# Nanobody design against a DUF4404 family protein

The target was a DUF4404 family protein from a Verrucomicrobiota bacterium, and the sequence used may represent one domain of it.

Target sequence: MRLSFIRELRQTMIQETIKQIESRIENSESLPPERRNELLGLLAKLQSETRELAKTHNDQAQSIVGFTQIATHEATRSQRDARLVKLASQGLRQSVEEFEASHPKLAQIVNTISTTLSNSGI

The binder was a 117-residue nanobody (VHH), numbered sequentially along its chain rather than by an antibody scheme.

Starting nanobody: EVQLVESGGGLVQPGGSLRLSCAASGGTIRNSLMGWFRQAPGKEREFVAAILPGNGGTAYADSVKGRFTISADNSKNTAYLQMNSLKPEDTAVYYCAKASFRGRYDWGQGTLVTVSS

Structure prediction before any mutation:
């Protein structure tokens, strides 16, 4: 199996995960429309930034997208637990800590998503 | 397919200790939220503790804070719950859970903890 094929599959998985997150947000009844629109805009930026990161740091890009999915799930579940939302949001912010200097735009986008999800439904 | 196998439950006297294990297969815990929940007879299942094994972040229910410690060993793909200073109200079936990417938890079969004199 060629290395380029494996890399394409991994990037496709990242993009498919982001589409799943977007669908979850679009279908959420617990999010106000302003919050939904804000998150969807941030996810479009995240898609671009994680695509670029994945060229050199694919495992970390997958981790960032994975924690975004976890945080989104906890923030949008019908029986939300604030402790789990906080934990997931903390995990998301920590996933980009090593990139704060080298990828400040990515880190800012992720931290804004984390803050927006932590404040959802309150 | 994710499978979670709990172990370590049993009968213990008040004030005693137990350590629960949750071995995961079919998916890594490092990029997941892992949790312990419990269900006493006639009650709803309740949150006990959670960990993010990738960075060590933890959360606890108020009723167990300071007595229970959740941990993870990524090399063994296993989460743990150390339960100290056990009380009769801790008697329950304890379930391990792993967050799925479809927004639901995968659950283990449960392990019974009985705290009785």
């Amino acid at each position: 199996m060629r290395l380029s094929f494996i890399r394409e599959l991994r990037q496709t998985m990242i993009q498919e995960t982001i589409k799943q997150i977007e669908s979850r947000i679009e279908n959420s009844e617990s999010l106000p429309p302003e919050r939904r629109n804000e998150l969807l805009g941030l996810l479009a930026k995240l898609q671009s930034e994680t695509r670029e990161l994945a060229k050199t740091h694919n495992d970390q890009a997958q981790s960032i997208v994975g924690f975004t999915q976890i945080a989104t799930h906890e923030a949008t579940r019908s029986q939300r637990d604030a402790r789990l939302v906080k934990l997931a949001s903390q995990g998301l912010r920590q996933s980009v800590e090593e990139f704060e200097a080298s990828h400040p735009k990515l880190a800012q986008i992720v931290n804004t998503i984390s803050t927006t999800l932590s404040n959802s439904g309150i | 397919e994710v499978q979670l196998v709990e172990s370590g439950g049993g009968l213990v006297q008040p004030g005693g200790s137990l350590r629960l294990s949750c071995a995961a297969s079919g998916g890594t815990i490092r990029n997941s939220l892992m949790g312990w929940f419990r269900q006493a007879p006639g009650k709803e299942r309740e949150f006990v503790a959670a960990i993010l094994p990738g960075n060590g972040g933890t959360a606890y229910a108020d009723s167990v804070k300071g007595r229970f410690t959740i941990s993870a060993d990524n090399s063994k793909n296993t989460a743990y719950l150390q339960m100290n200073s056990l009380k009769p109200e801790d008697t329950a079936v304890y379930y391990c859970a792993k967050a799925s990417f479809r927004g639901r938890y995968d659950w283990g079969q449960g392990t019974l903890v009985t705290v009785s004199s």

The site on the target was mostly helical, spanning Q62 to E74 and R83 to S95, with a loop in between. All structures and binding outcomes described here were computed, not measured.

In the starting model, the nanobody's CDR1 residue L33 lay against target I70, and framework F47 against target R83 and L84. In CDR2, L52 met target F67 and L87, A59 met L87, and N55 hydrogen-bonded to Q94. In CDR3, the G103 backbone hydrogen-bonded to target H73, while Y105 did so to E74 and rested on R77. This design was the first lead, and each trial made replacements in the current lead and was compared with it.

## Trial 1: A50P

A50P in CDR2 reduced predicted binding. The alanine had only grazed target L84 and L87, and the variant could not be placed reliably on the target. Proline restricts the backbone and lacks an amide hydrogen, which may have disturbed the strand here.

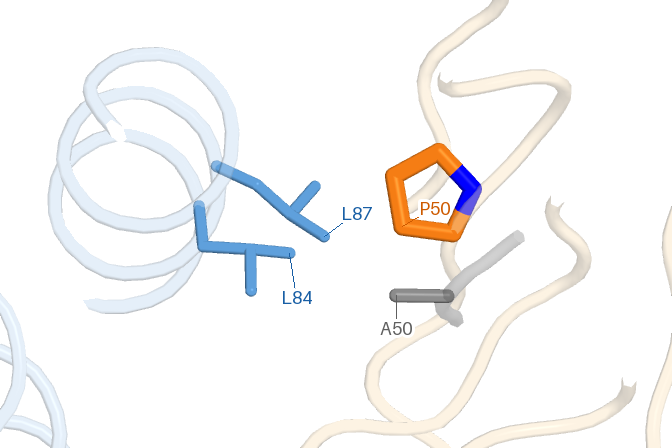
A50P near target L84 and L87, with the old side chain gray, the new one orange and target residues blue. Throughout, dashed lines are the polar contacts of just the one model drawn; the text follows the consensus of the predictions, so the two can differ.

## Trial 2: A50D

With A50D, the modelled interaction got much weaker. No dependable binding mode emerged. Aspartate would put a charge where alanine had brushed target L84 and L87, probably a costly thing to bury beside leucines.

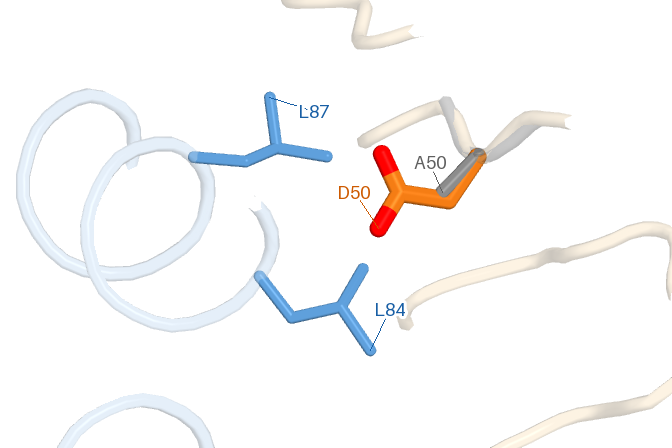
A50D laid onto the earlier design's pose, with target L84 and L87.

## Trial 3: S32Q

S32Q in CDR1 came out behind in the prediction. Serine had made marginal contact with target I70, and the variant's position was uncertain. The longer polar side chain may have been hard to fit beside that nonpolar residue.

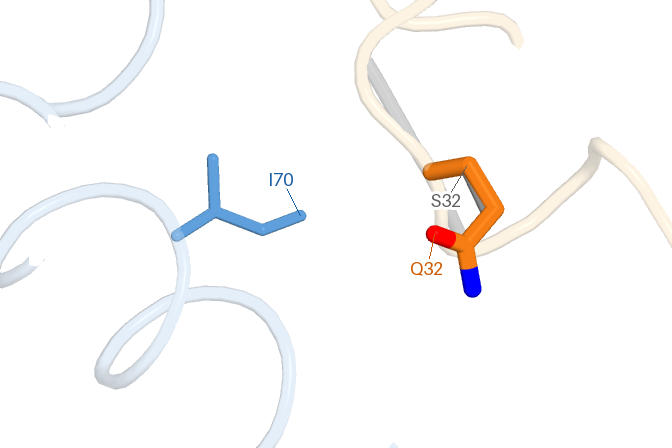
S32Q near target I70, overlaid on the earlier pose.

## Trial 4: G57A/Y105F

Predicted affinity was lower for G57A/Y105F, in CDR2 and CDR3. Phenylalanine lacks the hydroxyl with which Y105 could hydrogen-bond to target E74, while alanine adds a methyl where G57 had skimmed target L87. The complex was not modelled with confidence, and either replacement could have been responsible.

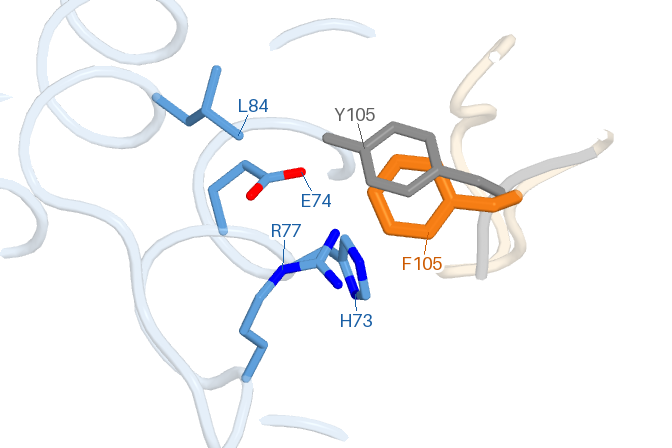
Y105F on the earlier pose, with target H73, E74, R77 and L84.

## Trial 5: L52Y

L52Y in CDR2 was predicted to be strongly deleterious. Leucine had nestled against target F67 and L87, whereas the variant found no convincing placement. A rigid ring with a polar tip may have been too large for this hydrophobic patch.

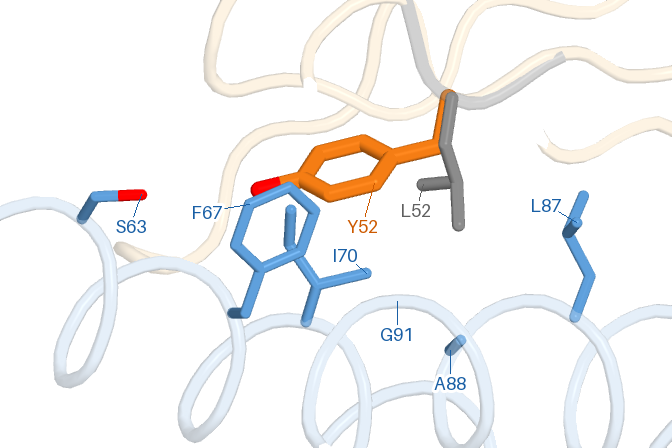
L52Y superposed on the earlier pose, among target residues including F67, L87 and G91.

## Trial 6: Y105E

The modelled interaction got weaker with Y105E, and its geometry became uncertain. The replacement removed the ring that had rested on target R77. It also put a negative charge near target E74, plausibly exchanging a hydrogen bond for repulsion.

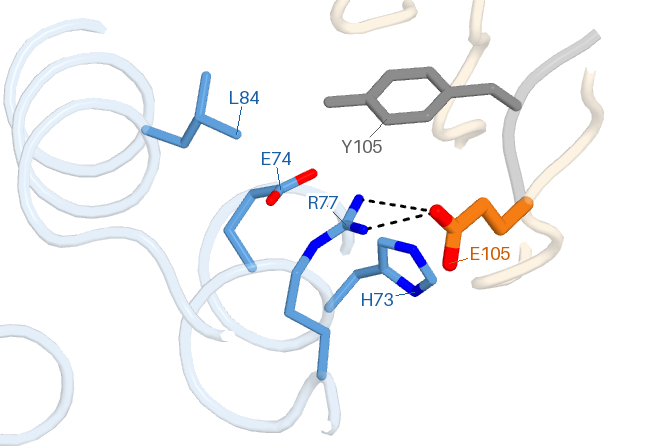
Y105E with target H73, E74, R77 and L84.

## Trial 7: L33N

L33N in CDR1 sharply reduced predicted binding. Leucine had covered target I70, and the variant gave no trustworthy complex. Asparagine is similar in size but polar, which suggested that this contact depended on hydrophobic character.

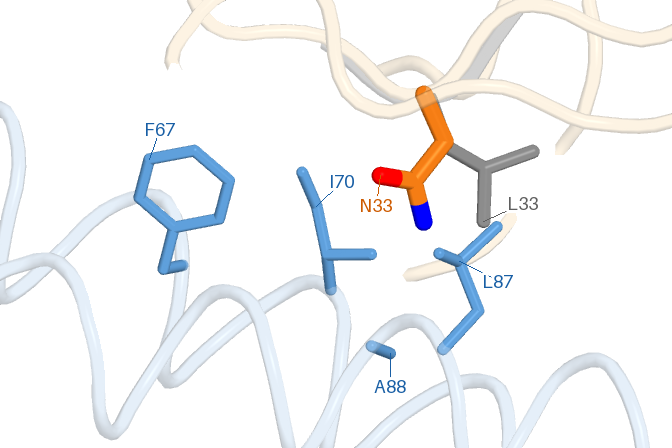
L33N set on the earlier pose, with target F67, I70, L87 and A88.

## Trial 8: I51W

I51W in CDR2 came out far behind in the prediction. Isoleucine had scarcely reached target L87, so that contact explained little, and the variant had no reliable placement. This position usually points into a nanobody's core, where tryptophan might distort the loop's support.

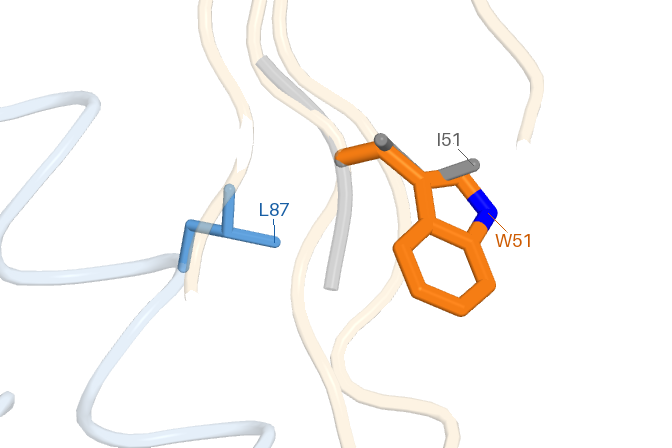
I51W near target L87, overlaid on the earlier pose.

## Trial 9: L52V/Y105H

For L52V/Y105H, predicted binding was reduced. Valine has less reach than the leucine that met target F67 and L87, and histidine might not span the distance to target E74 as tyrosine did. No well-defined complex was obtained, and the two effects could not be separated.

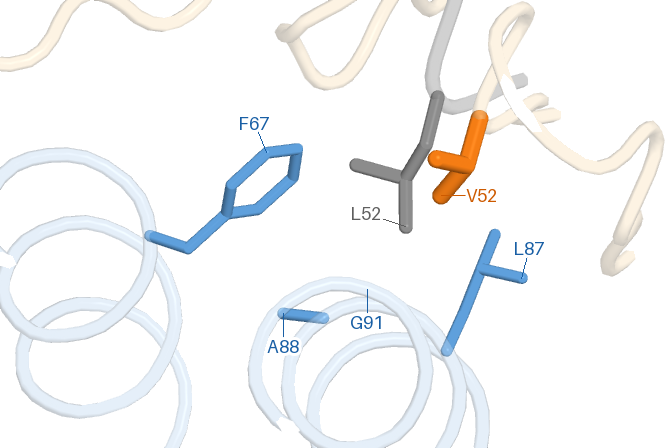
L52V with target F67, L87, A88 and G91.

## Trial 10: L33T

Predicted affinity was much lower with L33T. The variant could not be positioned with confidence. Threonine is shorter and more polar than the leucine that lay on target I70, so, like asparagine, it probably offered too little nonpolar surface.

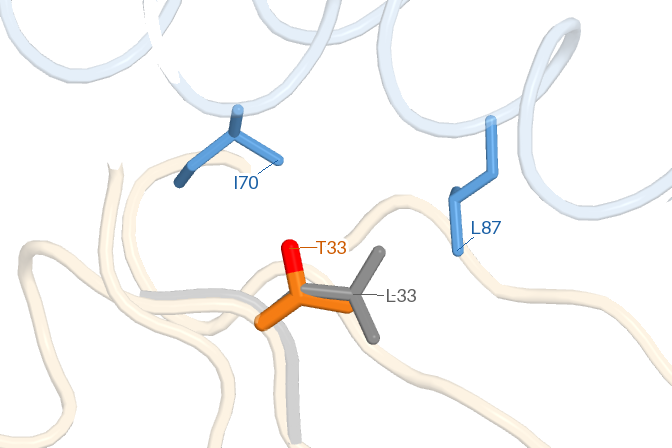
L33T laid onto the earlier pose, with target I70 and L87.

## Trial 11: L52W

L52W made the modelled interaction much weaker, leaving no credible binding mode. Tryptophan is hydrophobic but far bulkier than the leucine beside target F67 and L87. Together with L52Y, this pointed to limited room at the position.

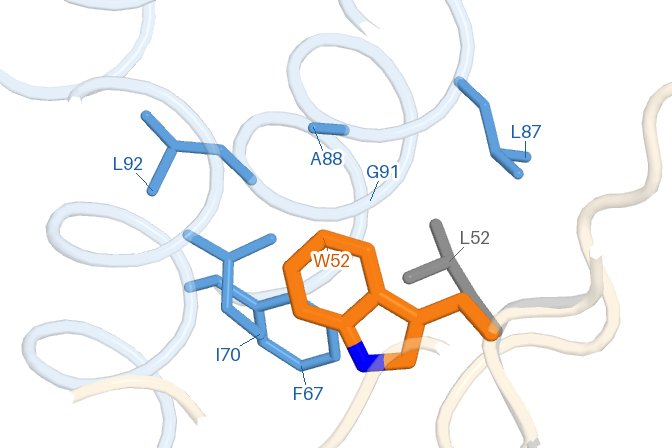
L52W on the earlier pose, among target residues including F67, I70, L87 and G91.

## Trial 12: A99M

A99M in CDR3 greatly improved predicted binding. Alanine had made no consistent contact, whereas methionine reached target I70 and H73. The nanobody shifted on the target, and its F101 gained contact with target G66. The long, flexible, nonpolar side chain probably filled space that alanine had left empty. This variant became the current lead.

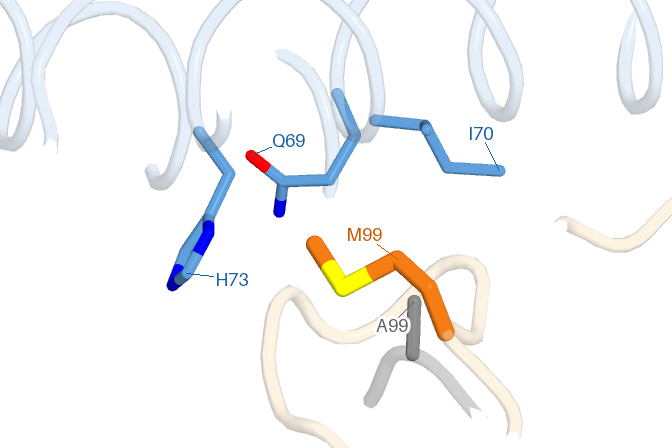
A99M with target Q69, I70 and H73.

## Trial 13: L33I

L33I came out ahead in the prediction. In the current lead, leucine lay against target I70 and L84. Isoleucine kept I70 and met L87 and A88 in place of L84. Elsewhere, nanobody L52 gained contact with target G91, and Y105 with target H73. Unlike asparagine and threonine, isoleucine stayed fully nonpolar, and its shape may have settled the interface more snugly. It was carried forward with A99M.

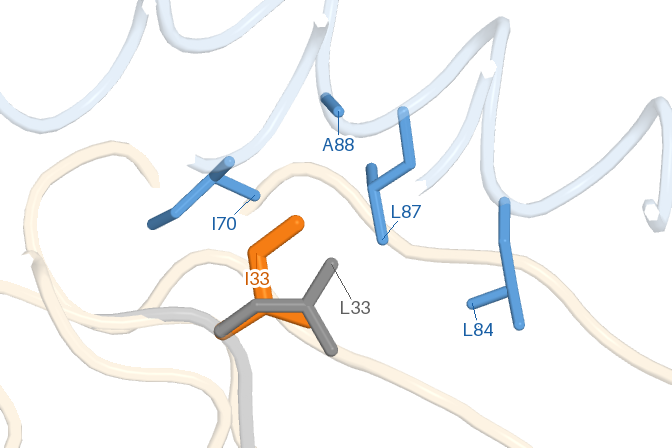
L33I with target I70, L84, L87 and A88.

## Trial 14: G54P

G54P in CDR2 was predicted to be highly deleterious. Glycine had no lasting target contact and the variant's placement was unreliable, so contacts did not explain the result. The turn may need a backbone shape that proline cannot adopt.

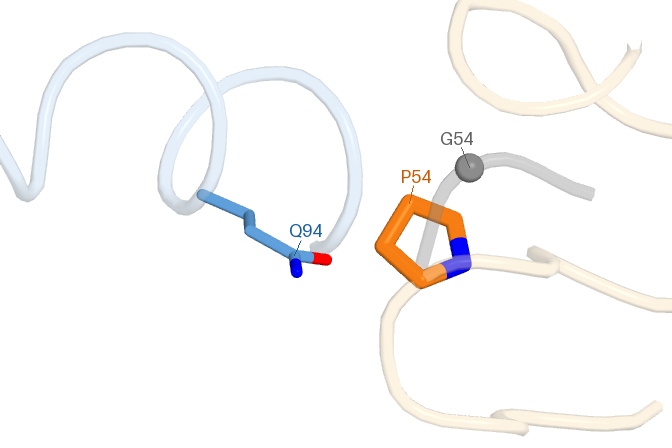
G54P near target Q94.

## Trial 15: R102G

With R102G in CDR3, predicted affinity was far lower. Arginine had only brushed target Q69, and glycine formed a backbone hydrogen bond to it, but nanobody Y105 lost its contact with target H73. These changes hardly accounted for so large a drop, although glycine may have loosened the loop.

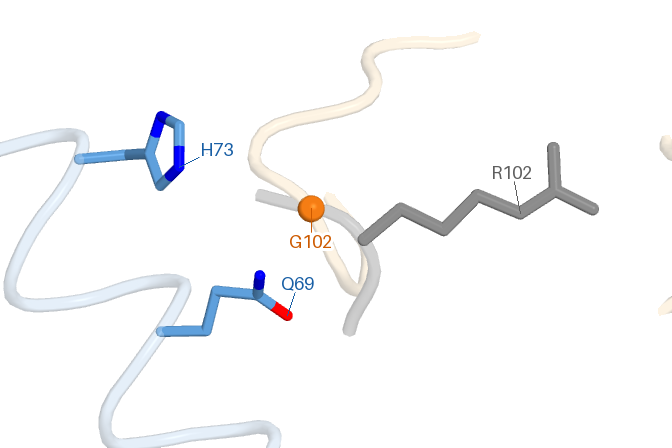
R102G with target Q69 and H73.

## Trial 16: F101H

The modelled interaction got much weaker with F101H in CDR3. Phenylalanine had spread over target S63, G66, F67 and I70, while histidine only skimmed T17, G66 and Q69. Nanobody I33 also lost contact with target I70, and G103 lost its backbone hydrogen bond to target H73. A smaller, polar ring apparently could not anchor the loop on this helix face.

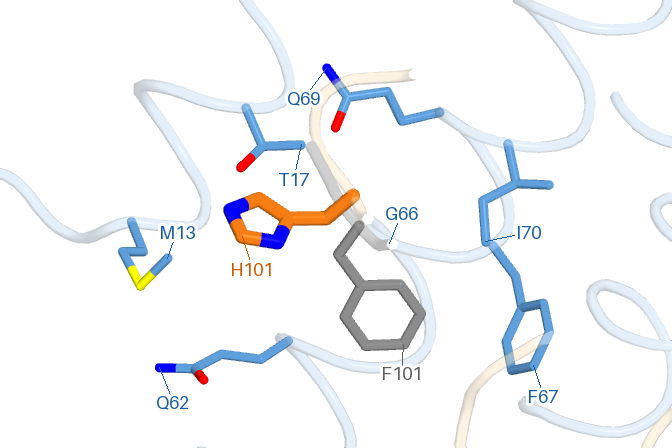
F101H among target residues including T17, G66, F67, Q69 and I70.

## Trial 17: I33L/N55Y

Predicted binding was improved by I33L/N55Y, in CDR1 and CDR2. The restored leucine met target I70, L87 and A88, as isoleucine had. Tyrosine gave up asparagine's hydrogen bond to target Q94 but still lay against it, and also reached F67 and G91. That broader coverage was a plausible source of the gain, but neither replacement was tested alone on this lead. The pair was kept.

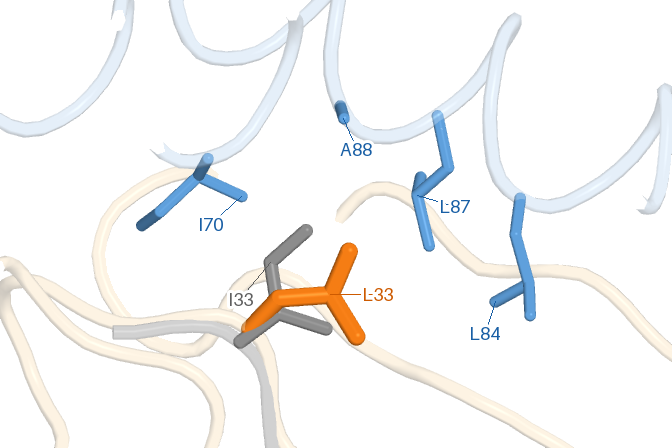
I33L with target I70, L84, L87 and A88.

## The resulting design

The design from trial 17 was the best overall, with a confidently modelled interface and much higher predicted affinity than the start. Because position 33 had returned to leucine, it differed from the start only by N55Y/A99M.

Final nanobody: EVQLVESGGGLVQPGGSLRLSCAASGGTIRNSLMGWFRQAPGKEREFVAAILPGYGGTAYADSVKGRFTISADNSKNTAYLQMNSLKPEDTAVYYCAKMSFRGRYDWGQGTLVTVSS

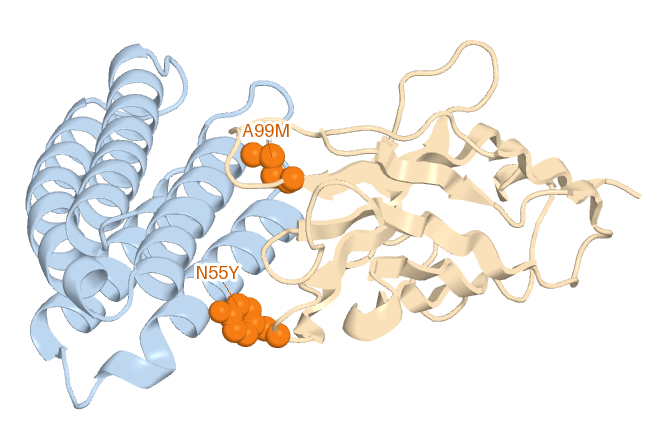
The whole final complex, with the target pale blue, the nanobody pale orange and side chains that differ from the start as orange spheres.

## What this target wants from a binder

The predictions favored nonpolar side chains fitted closely to the target's helices. Binder position 33 needed leucine or isoleucine against target I70, L87 and A88. Position 52 did best as leucine, finally lying on target L87, Q90 and G91. Methionine was preferred to alanine at 99, reaching target I70 and H73, and phenylalanine to histidine at 101, where it covered target S63 and G66 and made a backbone hydrogen bond to Q69.

Around this center, the best model had binder Y55 across target F67, G91 and Q94, and Y105 hydrogen-bonded to target E74. Binder F47 and A59 rested on target R83, though neither was varied.

The predictions disfavored polar residues at binder positions 33 and 101, large aromatics at 51 and 52, acids at 50 and 105, proline at 50 and 54, glutamine at 32 and glycine at 102. Sparse contact did not make a position safe to change, and a new hydrogen bond did not guarantee stronger predicted binding.